A phenylalanine lies among the many acidic side chains of this site on the target, a DUF6894 domain-containing protein from Bradyrhizobium. The binder is a nanobody (VHH), which reaches the site with its loops CDR1, CDR2 and CDR3.

Target sequence: MAIYYFDLRDGDEIVPDEEGVELRDLLAVQEEAARALAGLSWDSVQNFKGAQSHRMSIEVRDTHGPVMQVRFVFDITRWQ

Starting nanobody: QVQLQESGGGLVQAGGSLRLSCAASGRTFRLYNMGWFRQAPGKEREFVATVGWFGGRTVYADFVKGRFTLSRDNAKNMVYLQMNSLKPEDTAVYYCGASSSPRNVTPPESYKYWGQGTQVTVSS

Predicted complex (target, then binder):
Amino acid sequence: MAIYYFDLRDGDEIVPDEEGVELRDLLAVQEEAARALAGLSWDSVQNFKGAQSHRMSIEVRDTHGPVMQVRFVFDITRWQ
Amino acid sequence: QVQLQESGGGLVQAGGSLRLSCAASGRTFRLYNMGWFRQAPGKEREFVATVGWFGGRTVYADFVKGRFTLSRDNAKNMVYLQMNSLKPEDTAVYYCGASSSPRNVTPPESYKYWGQGTQVTVSS
Repeated sequence: MAIYYFDLRDGDEIVPDEEGVELRDLLAVQEEAARALAGLSWDSVQNFKGAQSHRMSIEVRDTHGPVMQVRFVFDITRWQ
Repeated sequence: QVQLQESGGGLVQAGGSLRLSCAASGRTFRLYNMGWFRQAPGKEREFVATVGWFGGRTVYADFVKGRFTLSRDNAKNMVYLQMNSLKPEDTAVYYCGASSSPRNVTPPESYKYWGQGTQVTVSS
């Protein structure tokens, strides 16, 4: 068990996770990051109003530094 | 940093309705889970409803499900709690909170930013 912090990035804006969560291993960390990003990406698509690209990520760190990053990139090209 | 301000509280008869509003400051508002909590005198602050990032998944406490509706407007930095069919036991100070927790959005401990509260009083 170790504590991991899940910072949320949307373009240039970041909200640091100041609480953290204890997780068993890196597989559990990966599953949490992916689940959170999938939910966030769905919400982003639901509210989309014609932006051409959208980049979001969950940036995971522990007490020693960066651990992993899970990224969503959403690009729209309109030909009409 | 986010600053929160509640409004819309007041005195209402049982069966009536109120709409609470929470105004938030900051460019990162859409990246926070937003919640409503309430606290009656001498009791601990208890979970009422929460809505996830960008107006995502909404969770309601069992005692208010079906009567209250939570929504958020990211363009206006607002969160709303529509309260219908109010009961005297709904009397409390209602607080708006903001959390960046990835998992637990119902415990008050997961919320770092709070408003000052708005009083709701339901008379029988």

All structures and binding outcomes here are computed predictions, not measurements. Numbering runs sequentially along each chain and follows no antibody scheme. Each candidate carries substitutions in the binder and is compared with its parent, the best design so far.

## Candidate 1: Y32W

Problem: Y32 in CDR1 rests against target V15. What does the larger ring of Y32W do?

Solution: Predicted binding is reduced. No reliable pose emerges, but tryptophan may be too bulky here. Tyrosine stays.

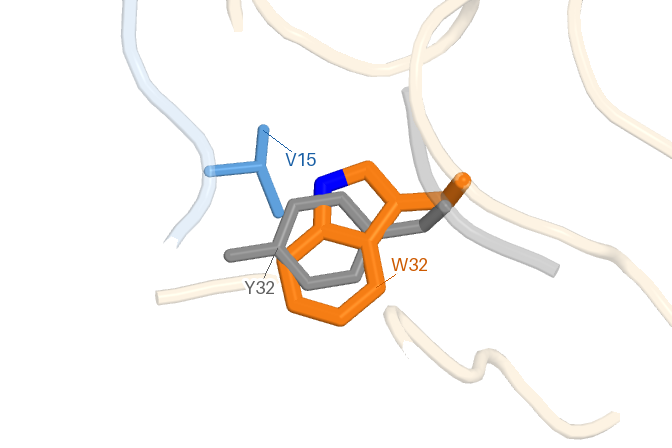
Y32W beside target V15, with the old side chain in gray, the new one in orange and the target's residues in blue. In every panel, a dashed line is a polar contact in that particular model; some don't hold up in repeat predictions, and the text doesn't count them.

## Candidate 2: E109L

Problem: E109 in CDR3 only grazes target E19. Does removing its charge with E109L matter?

Solution: Predicted binding is essentially unchanged. Leucine makes no lasting target contact, suggesting a peripheral position. The parent is kept.

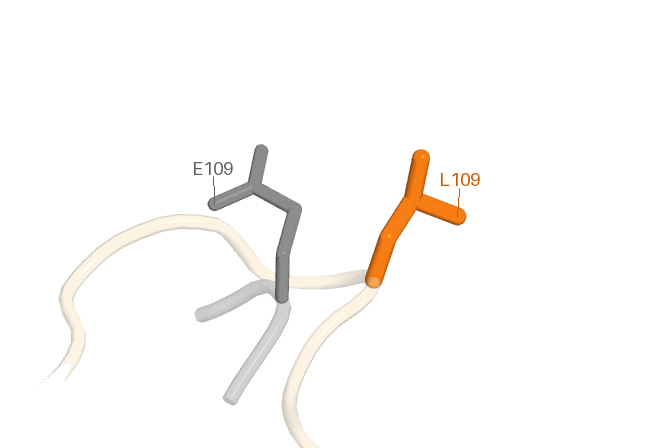
E109L, with no target residue near enough to draw.

## Candidate 3: S101D

Problem: S101 in CDR3 hydrogen-bonds to target E19. How does S101D fare?

Solution: It is expected to reduce affinity, so serine remains. The pose is uncertain, though aspartate plausibly repels E19 and lacks serine's hydrogen-bond donor.

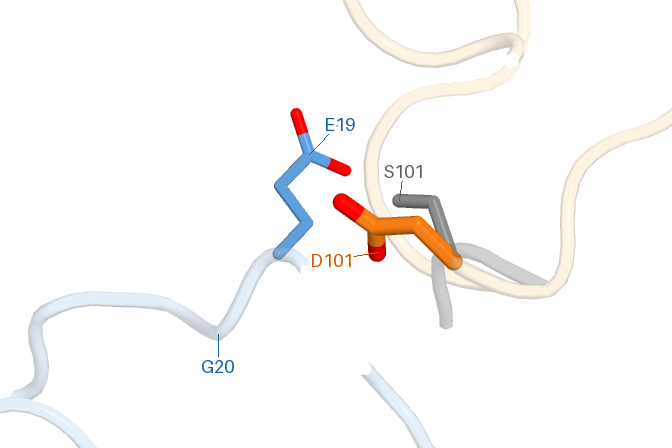
S101D laid onto the parent's pose, near target E19 and G20.

## Candidate 4: R30A

Problem: R30 in CDR1 forms salt bridges with target D10 and E13, and also lies against D10. What follows from R30A?

Solution: Predicted binding is reduced, and arginine stays. The candidate cannot be placed confidently; alanine is probably too short to engage either acid.

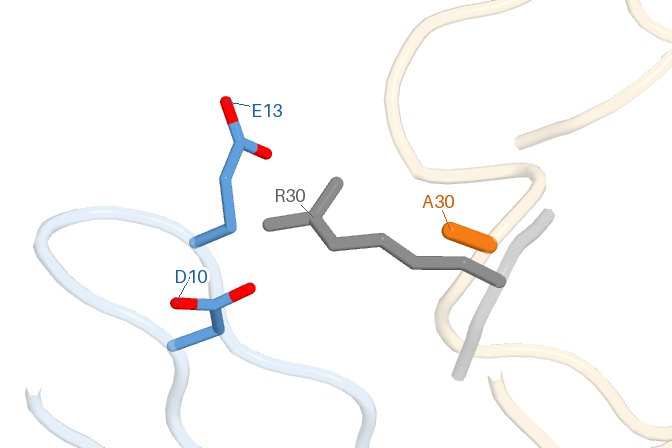
R30A with target D10 and E13.

## Candidate 5: S110H

Problem: S110 in CDR3 also hydrogen-bonds to target E19. What effect does S110H have?

Solution: Expected affinity is about the same, and the parent stands. Without a dependable pose, it is unclear whether histidine takes over the bond.

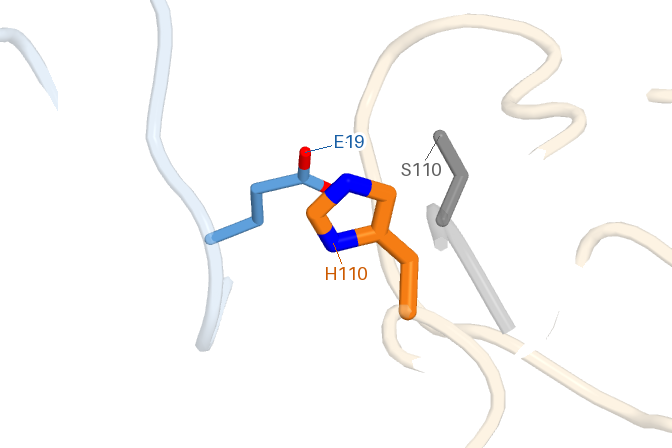
S110H beside target E19.

## Candidate 6: G56R/S101R

Problem: G56 in CDR2 brushes target D43, while binder S101 bonds to target E19. How does G56R/S101R suit these acids?

Solution: The pair is expected to reduce affinity and is dropped. No clear pose results. Bulk may outweigh charge attraction, but neither arginine can be blamed individually.

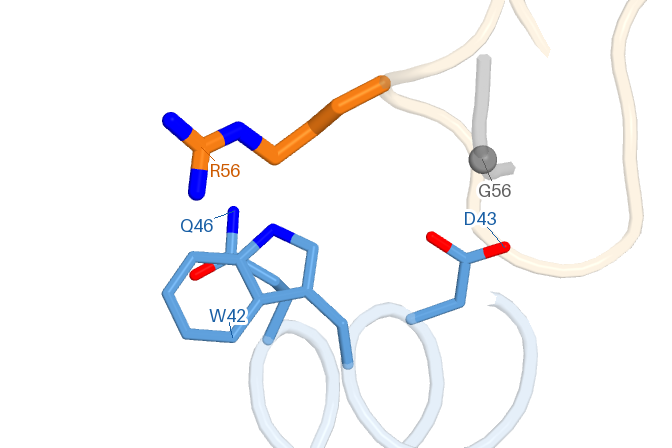
G56R laid onto the parent's pose, near target W42, D43 and Q46.

## Candidate 7: K112L

Problem: K112 in CDR3 lies along target E18 and forms a salt bridge with it. What happens with K112L?

Solution: Predicted binding is reduced. The new contacts are unresolved, but losing the charge pair is a likely cause. Lysine is retained.

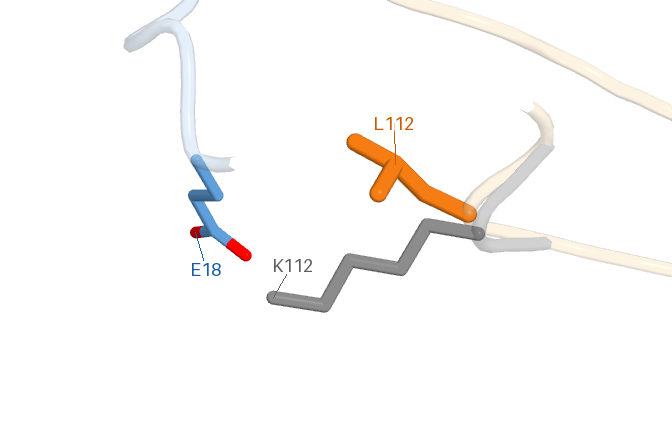
K112L laid onto the parent's pose, beside target E18.

## Candidate 8: S101T/R103F

Problem: Binder S101 bonds to target E19. R103, also in CDR3, touches target V21 and forms a salt bridge with E32. What does S101T/R103F do?

Solution: It leaves predicted binding roughly unchanged and is not adopted. Threonine keeps a hydroxyl and phenylalanine might trade charge pairing for packing, but the pose is doubtful and opposing effects could cancel.

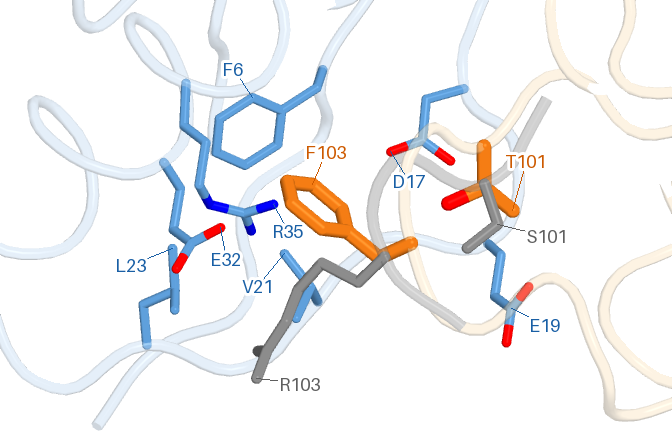
S101T/R103F among target residues including E19, V21 and E32.

## Candidate 9: P102E

Problem: P102 in CDR3 sits against F6, the site's phenylalanine on the target. How is P102E received?

Solution: Affinity is expected to fall, so proline stays. No trustworthy pose is available, though a carboxylate probably suits this aromatic contact poorly.

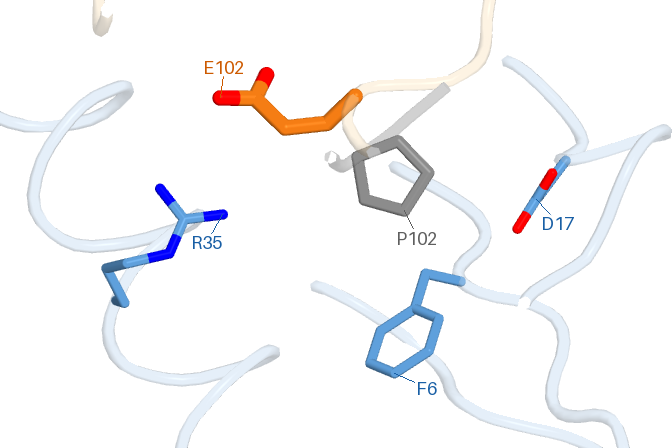
P102E with target F6, D17 and R35.

## Candidate 10: S100H

Problem: S100 in CDR3 hydrogen-bonds to the backbone of target P16. What comes of S100H?

Solution: Predicted binding is reduced, and serine is kept. The placement is uncertain; a ring may not fit where a small hydroxyl approaches the target's main chain.

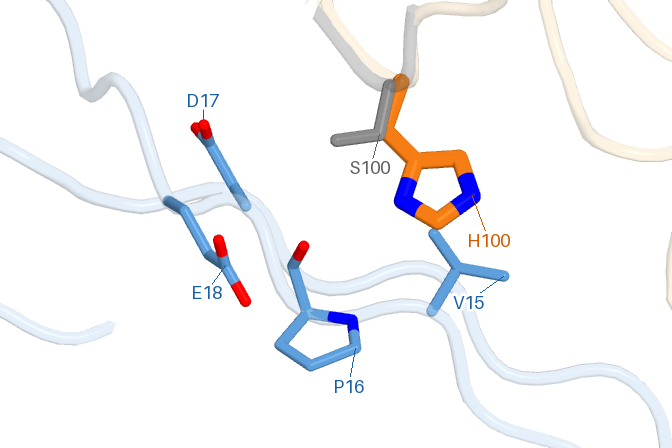
S100H laid onto the parent's pose, along target V15, P16, D17 and E18.

## Candidate 11: G55Y/P102I

Problem: G55 in CDR2 has no stable target contact, and binder P102 meets target F6. How does G55Y/P102I compare?

Solution: Predicted binding is improved, making this the new parent. Y55 leans on target R35, and I102 contacts target F6, V21 and E32. The pose also shifts. Binder R30 loses its salt bridge to target E13 but hydrogen-bonds to S44, binder L31 reaches target L40, and binder F54 leaves target L40 and D43. Broader nonpolar packing may explain the gain, although this candidate cannot separate the substitutions.

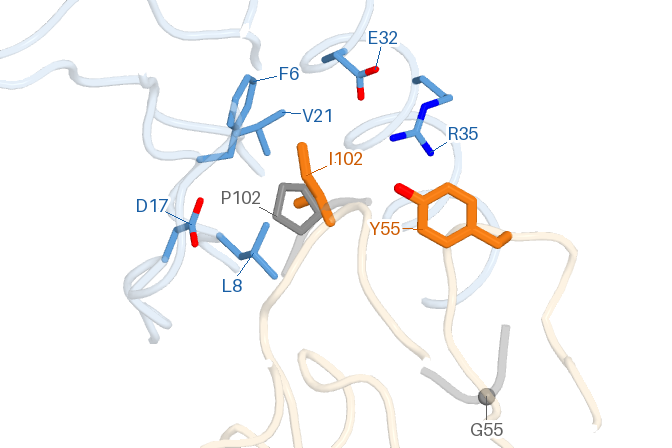
G55Y/P102I among target residues including F6, V21, E32 and R35.

## Candidate 12: Y55G/I102R

Problem: Y55 now touches target R35, and binder I102 touches target F6, V21 and E32. What does Y55G/I102R bring?

Solution: The combination is expected to reduce affinity and is discarded. With no settled pose, the cause could be the missing ring, a charge beside F6, or both.

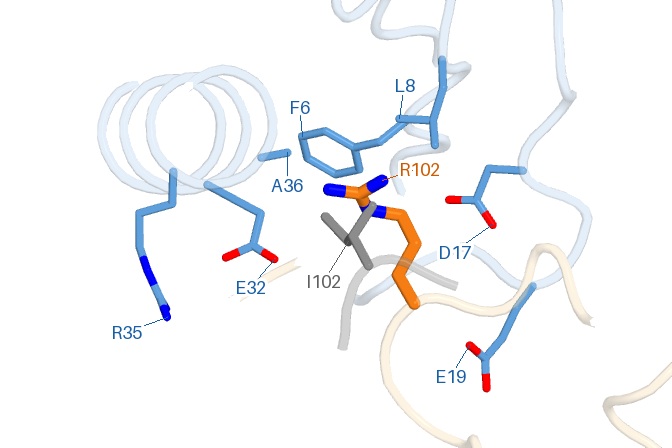
I102R among target residues including F6, E32 and R35.

## Candidate 13: R30Y

Problem: In this parent, R30 forms a salt bridge with target D10 and a hydrogen bond with target S44. How does R30Y fare?

Solution: It is expected to enhance affinity and is carried forward. Y30 both hydrogen-bonds to D10 and rests against it. Together with the earlier alanine, this suggests that reach and a hydrogen-bond donor matter more here than positive charge.

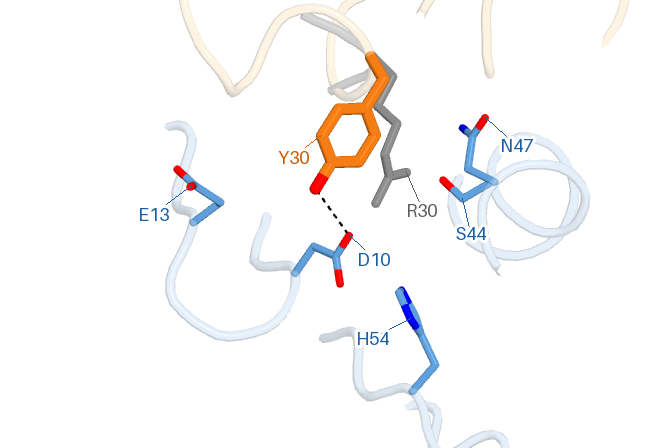
R30Y near target residues including D10, E13 and S44.

## Candidate 14: I102L

Problem: I102 now contacts target F6, V21 and A36, with a backbone hydrogen bond to target R35. Does swapping isomers with I102L make a difference?

Solution: Predicted binding is reduced, so isoleucine stays. Leucine keeps target F6 and V21 and touches E32, but loses A36 and the bond to R35. Isoleucine's branch near the backbone seems to fit more closely.

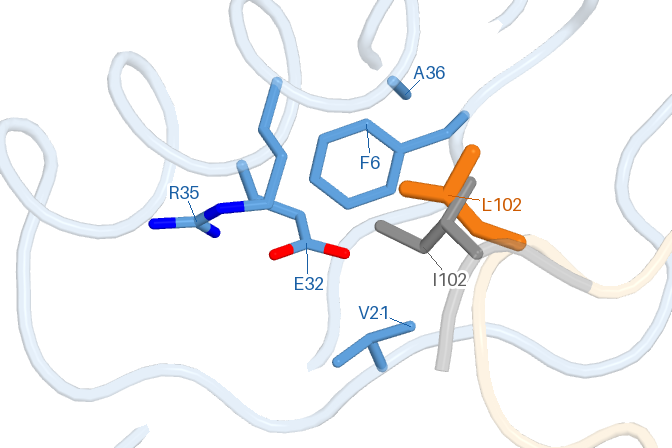
I102L with target F6, V21, E32, R35 and A36.

## Candidate 15: I102P

Problem: I102 retains its contacts with target F6, V21, R35 and A36. What if I102P restores the starting residue?

Solution: Predicted binding is greatly reduced, and the parent stands. No convincing pose remains; proline probably covers less surface and constrains the loop. Since binder Y55 is still present, this isolates isoleucine's value in this parent.

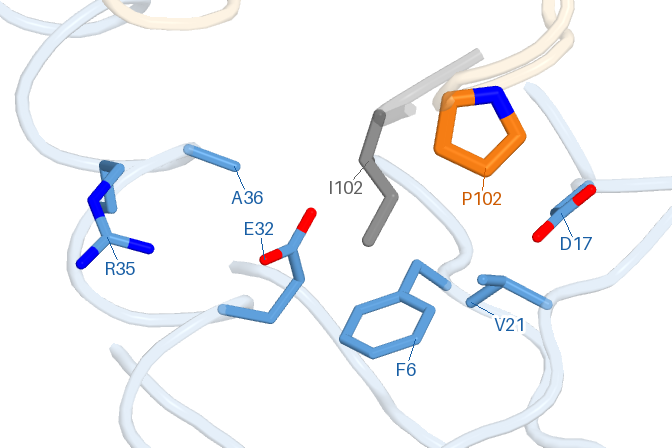
I102P among target residues including F6, V21, R35 and A36.

## Candidate 16: T28L

Problem: T28 in CDR1 lies against target E13 and V15. What is the effect of T28L?

Solution: Expected affinity drops, and threonine remains. Leucine touches the same residues, so the contacts do not explain the loss.

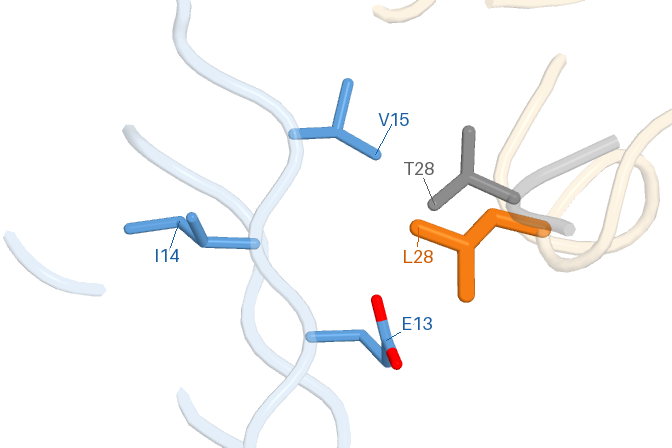
T28L beside target E13, I14 and V15.

## Candidate 17: W53P

Problem: W53 in CDR2 spans target L8, A36, G39, L40 and D43. What happens with W53P?

Solution: Predicted binding is greatly improved, and proline is adopted. P53 touches only target L40, but binder L31 gains target L8 and E13, and binder F54 regains target D43. Removing the bulky ring, or stiffening the loop, may let these other residues settle closer.

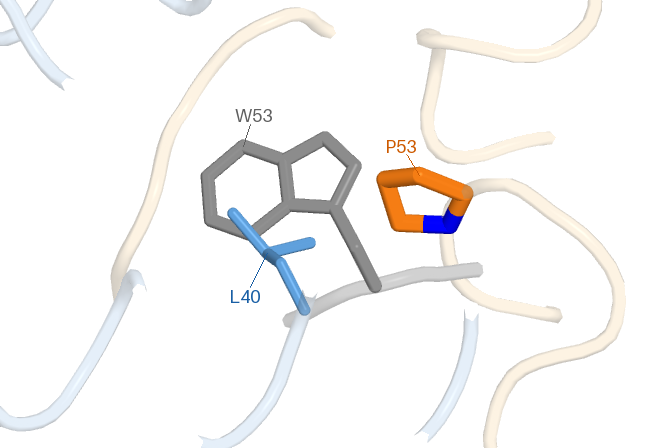
W53P beside target L40, with the parent laid onto the new pose.

## What the target wants

The best design overall carries R30Y/W53P/G55Y/P102I. Its predicted binding is greatly improved over the start, and its interface is modelled with confidence.

Final nanobody: QVQLQESGGGLVQAGGSLRLSCAASGRTFYLYNMGWFRQAPGKEREFVATVGPFYGRTVYADFVKGRFTLSRDNAKNMVYLQMNSLKPEDTAVYYCGASSSIRNVTPPESYKYWGQGTQVTVSS

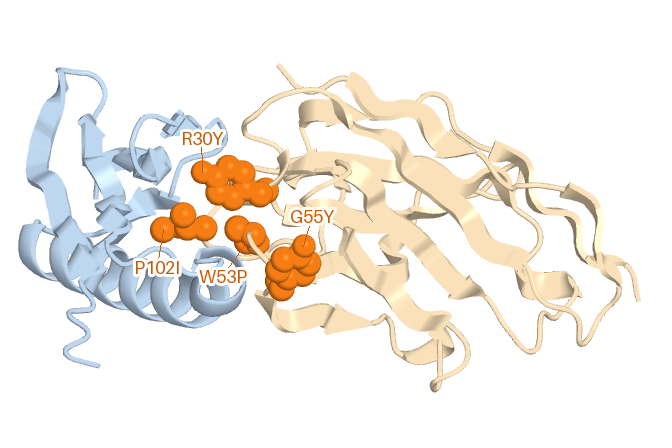
The whole final complex, with the target pale blue, the binder pale orange and side chains that differ from the start as orange spheres.

In CDR3, the predictions favor isoleucine at 102, against target F6 and A36, over leucine or proline. Around it they favor polar partners for the target's acids: small hydroxyls at 100 and 101 along target P16 to E19, and lysine over leucine at 112, beside target E18. Binder R103 pairs with target E32 and binder S110 with target E19, though both appear more tolerant of change.

In CDR1, they favor tyrosine at 30 to bond with target D10, and threonine at 28 and tyrosine at 32 against target V15. In CDR2, compact proline at 53 is preferred to tryptophan against target L40. Binder L31 and F54 pack broadly but are untested, and the contribution of binder Y55, finally against target N47, is never isolated.

The predictions discourage alanine at 30, extra bulk at 28, 32 or 100, and acids at 101 or 102. Arginine at 101 or 102 also fares poorly, though only paired substitutions test it. Even on this acidic surface, they favor close fit and well-placed hydrogen bonds over added positive charge.